Antibody recognition of a DUF503 domain-containing protein from Myxococcota

Target sequence: MIQRFCFVKLRDDEVATRGELAELLHAQLTSAGADAVIGLPADDSAARWDLSIVITAASLEAWNALAMLPAMTGVFDELAARSEVVKAWTFDAIR

Starting Fv, with heavy (HC) and light (LC) chains each numbered sequentially: VH: EVQLVESGGGLIQPGGSLRLSCVVSGFSISNKNMSWIRQAPGKGLEWVSVIVGKDRTDYADSVKGRFTISRDSSQNTLYLQMNSLRAEDTAVYYCARGEMFFYAWGQGTLVTVSS VL: DIQMTQSPSPLSASVGDRVTITCQASQDVGENVNWYQQKPGKAPKLLIHDASNLAAGVPSRFSGSGSGTDFTFTISSLQPEDIATYYCQQGAVIPYTFGGGTKVEIK

Backbone model:
Amino acid sequence: MIQRFCFVKLRDDEVATRGELAELLHAQLTSAGADAVIGLPADDSAARWDLSIVITAASLEAWNALAMLPAMTGVFDELAARSEVVKAWTFDAIR
Amino acid sequence: EVQLVESGGGLIQPGGSLRLSCVVSGFSISNKNMSWIRQAPGKGLEWVSVIVGKDRTDYADSVKGRFTISRDSSQNTLYLQMNSLRAEDTAVYYCARGEMFFYAWGQGTLVTVSS
Amino acid sequence: DIQMTQSPSPLSASVGDRVTITCQASQDVGENVNWYQQKPGKAPKLLIHDASNLAAGVPSRFSGSGSGTDFTFTISSLQPEDIATYYCQQGAVIPYTFGGGTKVEIK
């Protein structure tokens, strides 16, 4: 079981509507067949990241196949369009 | 089949202007992330500009204020307006789809800035 | 700006050799490093995105790994058609930046 963690700093003029973006991304990820959870900042601290996205896949091969689907490249495009920083890390989940 | 075809390159004097075009087929460029990337002769790749989403733009510092990226969705064409050209702008200019990574590229058009 | 430093450059190897190219980012970029192949006179082609994900249609002899600042691109068994220049690129932080390239030659 693979978990991919993505953390996002949005462009300044996108921050006020990050809740709407989170809903849009979740809908797009679900429509693409991804098992995803999206987080918003826990408070209004300026030091927090704007979004978290956790995607679960059965294996690295399953993640690679998912990541190259047209629907998923559309999600990456939408995220990039609104973001100043997007960083991701991939883990093998123990349980 | 996705194709990106650049045109508009040529020889221009320093201080001159050129407009590059990239005609796209196989997908609509409306609201898509589209980039220009250049490569000086014998050198590496340099990202130049992107147009994203609802026509938001970003530029490399080296071209900011001189270059303008735009698109015409009705003609499915991406543009790069290059003003106040300098010798260091001499390069092959590639049109590409993407922003974080570039997964479709045109064949490039050569811009030479020389007296 | 994030500087991407590739090594070696250039690289000579024989057909069948395992070829390894490294790329170092000046700051942590997570897994957001991509690899491109460029043959003479042609546009670059995406091989690997986000450190380890093969692009569609790319042969399995190509692989990538890494996280943070240190990244590796490997050709498990060099083929004659793999003669090209290879570039790394970070996609985490605007402006997006490329490594200087590694020219792979057959000796």

All structures and binding outcomes here are computed predictions, with no affinity measurement behind them.

Trial 1. HC M100W with LC L54Q/A92D/V93E was predicted to impair binding severely. No reliable pose emerged, and the starting design remained the template. HC M100 had nestled against target F76, A80 and V86, while LC A92 and V93 lay along target V86 and V85. Extra bulk and two acids may have suited these nonpolar surfaces poorly.

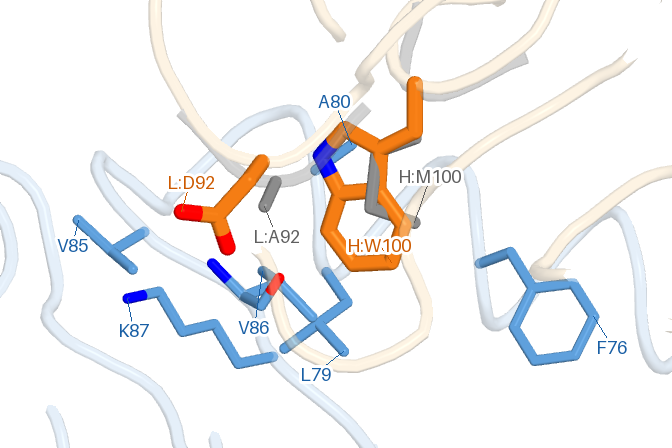
HC M100W and LC A92D overlaid on the earlier pose near target F76, A80, V85 and V86, with old side chains gray, new ones orange and target residues blue. Dashes in these pictures mark polar contacts in a single prediction; the text follows the consensus of the predictions, so the two can differ.

Trial 2. With HC K54R/Y103Q, predicted affinity rose, and the variant became the template. Neither residue at HC 54 engaged the target steadily. HC Q103 only grazed target T73 and lacked the tyrosine's hydrogen bond to target D77, while HC M100 and F101 lost their packing on target F76. These contacts do not explain the gain.

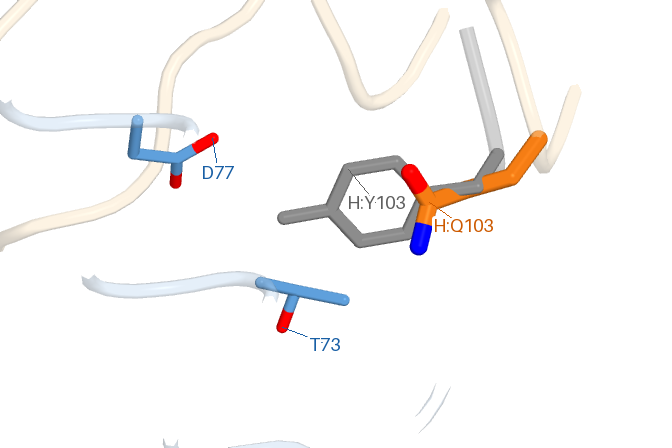
HC Y103Q beside target T73 and D77.

Trial 3. HC K32L with LC D28G/D50N/I94P gave a strongly negative predicted effect and no dependable pose. LC D50 had formed a salt bridge with target R4, which neutral asparagine cannot do. LC I94 had shared a backbone hydrogen bond with target E84, and proline lacks an amide hydrogen to donate. Either change could have contributed.

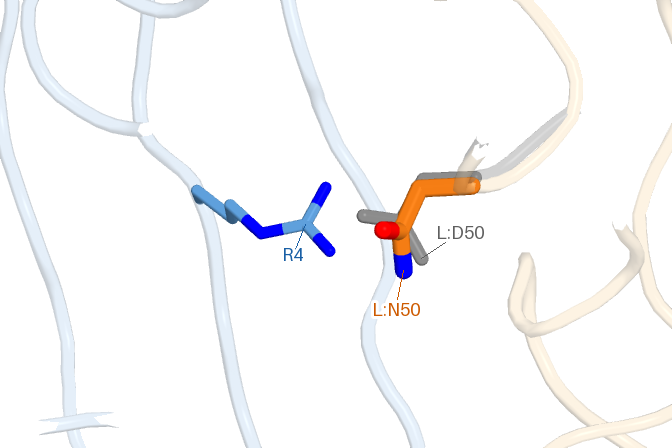
LC D50N overlaid on the earlier pose near target R4.

Trial 4. HC N31F/R56N with LC V29F/N32E was expected to be a much weaker binder and could not be placed with confidence. HC R56 had paired with target D13 and E14, and LC N32 had hydrogen-bonded to the backbone of target V86 and A88. The swaps removed a complementary charge and introduced a carboxylate, which cannot donate to backbone carbonyls.

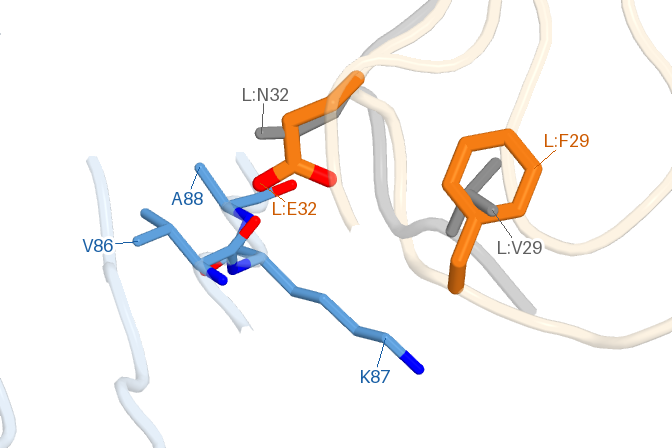
LC V29F/N32E overlaid on the earlier pose near target V86, K87 and A88.

Trial 5. For LC G30L/D50N/G91A/I94R, predicted affinity fell sharply, leaving the pose uncertain. Both glycines had lain beside the target strand spanning V86 to W89, where added side chains may not fit. The charge that paired with target R4 was also removed, so crowding was only one possible cause.

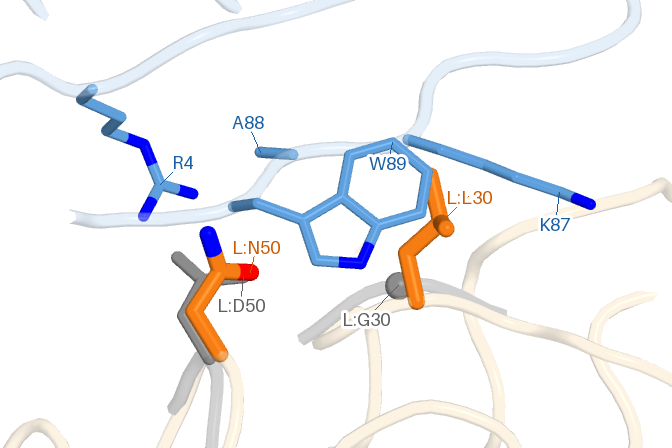
LC G30L/D50N overlaid on the earlier pose near target R4, K87, A88 and W89.

Trial 6. LC V29D/G30D was predicted to impair binding greatly, with no convincing pose. Both original residues had brushed target K87, but its positive charge did not make aspartates welcome. Losing the valine and the flexible glycine may have distorted LC CDR1.

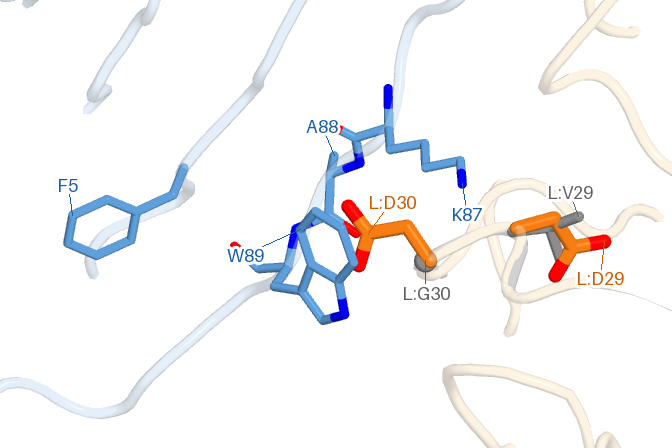
LC V29D/G30D overlaid on the earlier pose near target K87, A88 and W89.

Trial 7. HC E99F was expected to be a much stronger binder and became the template. Phenylalanine gave up the glutamate's salt bridge with target R11 but still packed on target A80, and HC M100 and F101 regained target F76. An aromatic ring probably suited this helical face, flanked by acidic target D77, better than another negative charge.

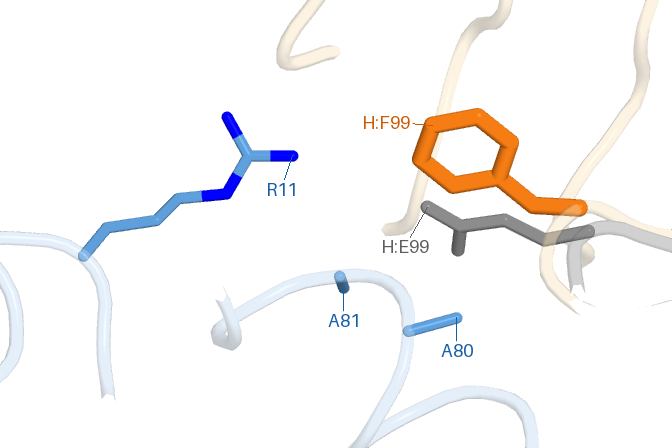
HC E99F beside target R11, A80 and A81.

Trial 8. The predicted effect of HC F99T with LC D28L was negative, and the template stood. LC L28 retained the backbone hydrogen bond to target K87. The small threonine scarcely reached target A80, and HC F101 lost target F76. Thinner packing plausibly outweighed a new hydrogen bond from HC R56 to the backbone of target A81.

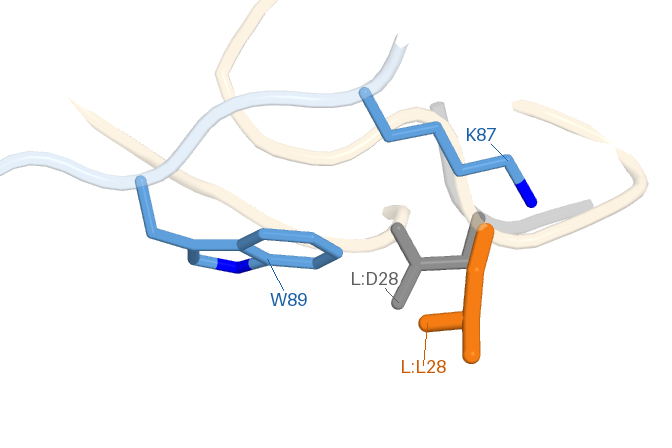
LC D28L beside target K87 and W89.

Trial 9. LC L54P left predicted affinity essentially unchanged and was not adopted. The leucine's backbone hydrogen bond to target N64 gave way to glancing contacts with target N64 and M68, suggesting that this bond contributed little.

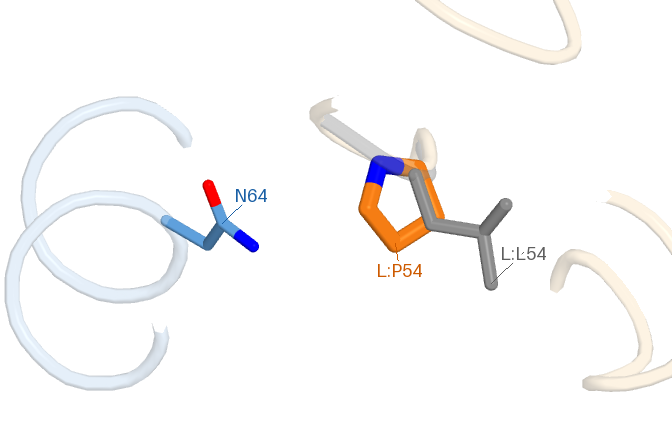
LC L54P beside target N64.

Trial 10. With LC V29E/A92I, predicted affinity dropped steeply and no trustworthy pose remained. LC A92 had paired backbone to backbone with target V86, an arrangement that branched isoleucine might obstruct. An acid again replaced LC V29, however, so the two effects could not be separated.

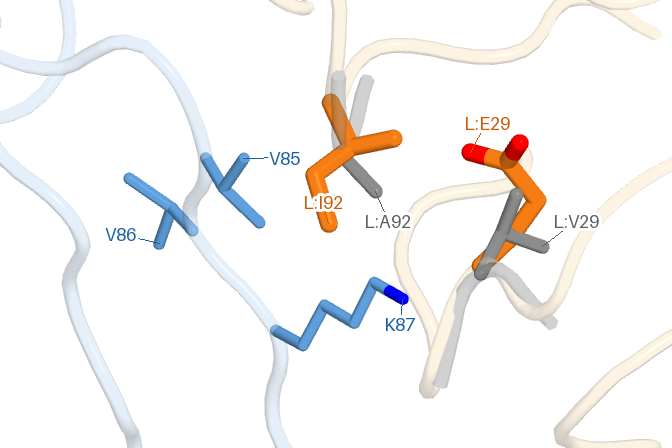
LC V29E/A92I overlaid on the earlier pose near target V85, V86 and K87.

Trial 11. LC N53Y was expected to be a far weaker binder and was discarded. Asparagine had rested against target N64. Tyrosine reached target L60 and W63 as well and hydrogen-bonded to target T90, while LC H49 gained a bond to target N64. The richer contacts leave the loss unexplained, although the larger ring may have introduced strain.

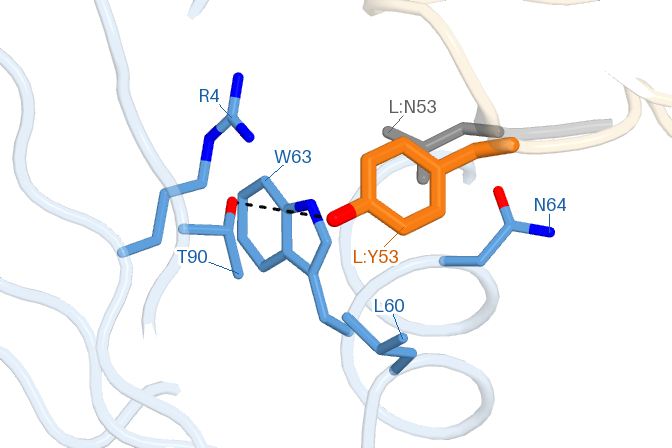
LC N53Y among target L60, W63, N64 and T90.

Trial 12. HC M100F with LC N32Q had a large negative predicted effect. Phenylalanine kept the methionine's partners and added target L79. Glutamine, one carbon longer than asparagine, bonded to target R4 but lost the hydrogen bonds to the backbone of target V86 and A88 and the packing on K87. That lost grip was a plausible cause, though the swaps were not tested separately.

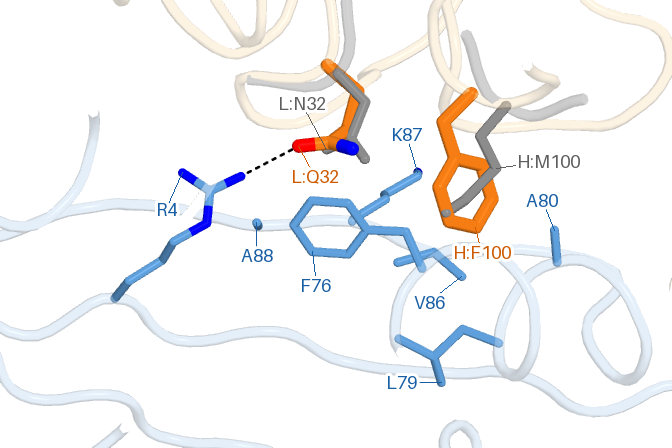
HC M100F and LC N32Q near target R4, F76, L79, V86 and A88.

Trial 13. HC N31Y/F99L with LC N53T/L54Y was predicted to impair binding markedly. Both LC positions kept their contacts with target N64, and HC Y31 found no steady partner. HC L99 still packed on target A80, but HC M100 and F101 lost target F76, hinting that leucine supported its neighbors less well than phenylalanine.

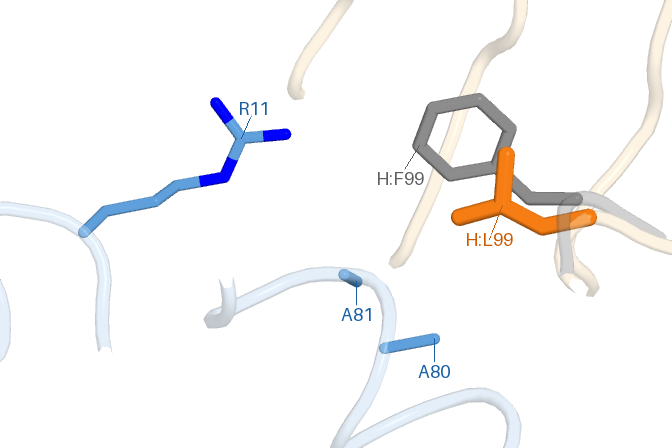
HC F99L beside target R11, A80 and A81.

Trial 14. Predicted affinity fell heavily for HC D58A with LC A92V, and the pose was unresolved. Alanine could not maintain the salt bridge from HC D58 to target R11. Valine put a branched side chain where the LC backbone met target V86, so lost charge pairing, crowding or both may have been responsible.

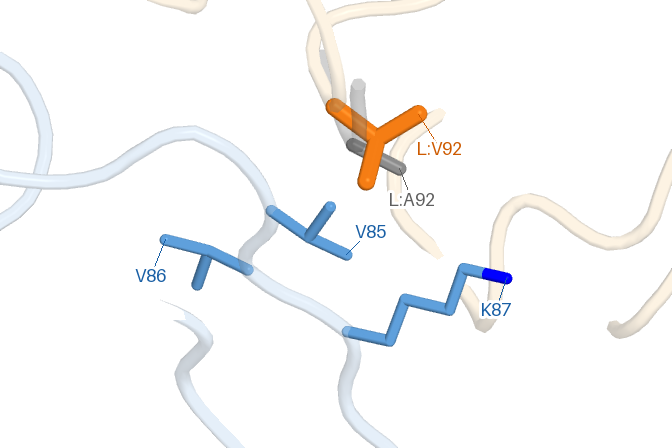
LC A92V overlaid on the earlier pose near target V85, V86 and K87.

Trial 15. HC G53K/D55G with LC D28E/I94L was predicted to improve binding and became the template. HC K53 formed a salt bridge with target E78, while HC 55 remained out of steady contact. The longer LC E28 packed on and hydrogen-bonded to target W89, and LC L94 added packing on target E84, both keeping their backbone bonds. Together these gains apparently outweighed lost packing on target N64, M68 and D77.

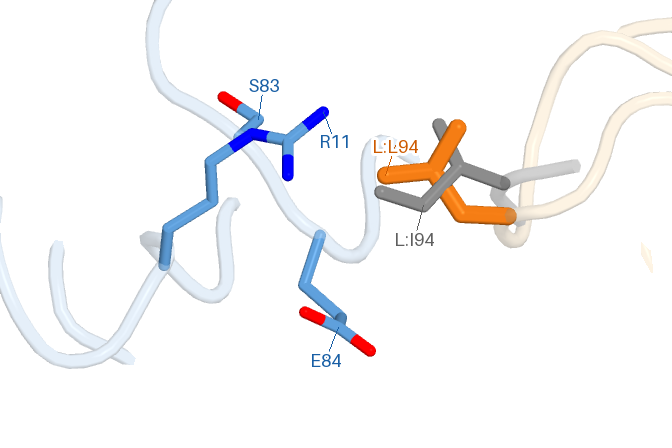
LC I94L near target R11, S83 and E84.

Trial 16. HC M100K was expected to be a far weaker binder. Lysine made hydrogen bonds with target D77 and V86 but lost target F76, and LC N32 lost its bond to the backbone of target V86. The new bonds probably failed to repay the cost of placing a charge in a hydrophobic site.

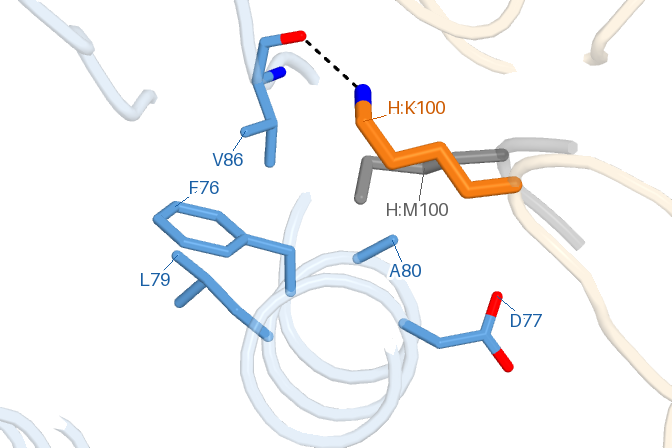
HC M100K among target F76, D77, A80 and V86.

Trial 17. For HC M100K with LC A55Q, the predicted effect was negative, though milder than for the lysine alone, and the template was retained. LC Q55 packed on target M68, which alanine had only skimmed, perhaps offering partial compensation. HC K100 now packed on target F76 but no longer on V86, and HC K53 lost its salt bridge with target E78.

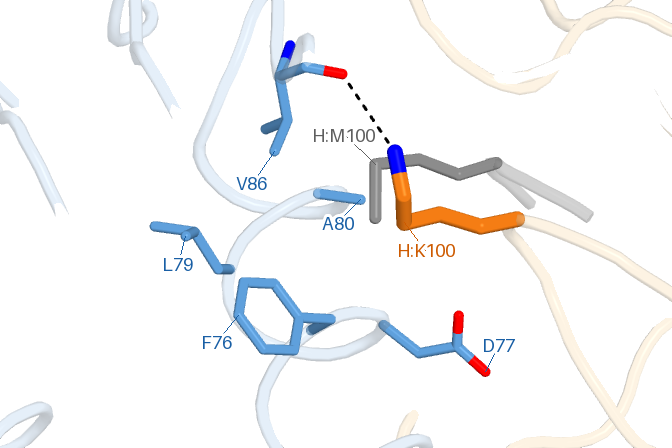
HC M100K near target F76, D77, L79, A80 and V86.

The best design came from trial 15 and carried HC G53K/K54R/D55G/E99F/Y103Q with LC D28E/I94L. It had a confidently modelled interface and was expected to be a much stronger binder than the start.

Final sequence: VH: EVQLVESGGGLIQPGGSLRLSCVVSGFSISNKNMSWIRQAPGKGLEWVSVIVKRGRTDYADSVKGRFTISRDSSQNTLYLQMNSLRAEDTAVYYCARGFMFFQAWGQGTLVTVSS VL: DIQMTQSPSPLSASVGDRVTITCQASQEVGENVNWYQQKPGKAPKLLIHDASNLAAGVPSRFSGSGSGTDFTFTISSLQPEDIATYYCQQGAVLPYTFGGGTKVEIK

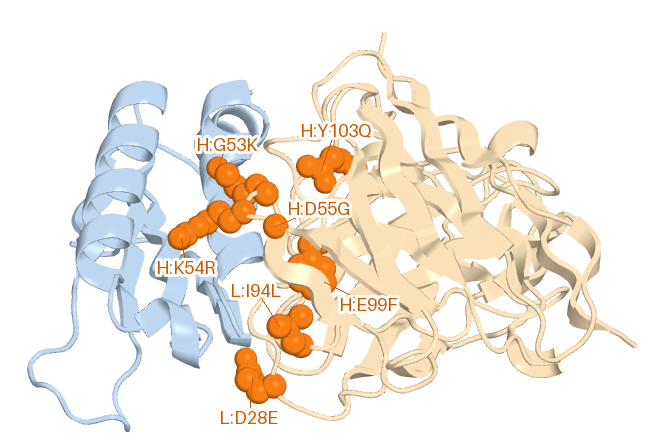
The final complex, with the target pale blue, the binder pale orange and side chains that differ from the start as orange spheres.

The predictions favor a nonpolar HC CDR3 against target F76, A80 and V86, with phenylalanine at HC 99 and 101 and methionine at HC 100. Around that core, they favor complementary charges: HC K53 for target E78, HC R54 and R56 for target E14, HC R97 for target D77, HC D58 for target R11, and LC E31 for target R4. Along the target strand from E84 to T90, they favor backbone hydrogen bonding through LC E28, E31, A92 and L94, with the short amide of LC N32 bonding to the target backbone.

The clearest things to avoid are lysine at HC 100, tyrosine at LC 53 and a return to glutamate at HC 99. Acids at LC 29, replacement of the glycines at LC 30 and 91, and larger residues at LC 92 also accompanied steep predicted losses, though only in combination with other swaps.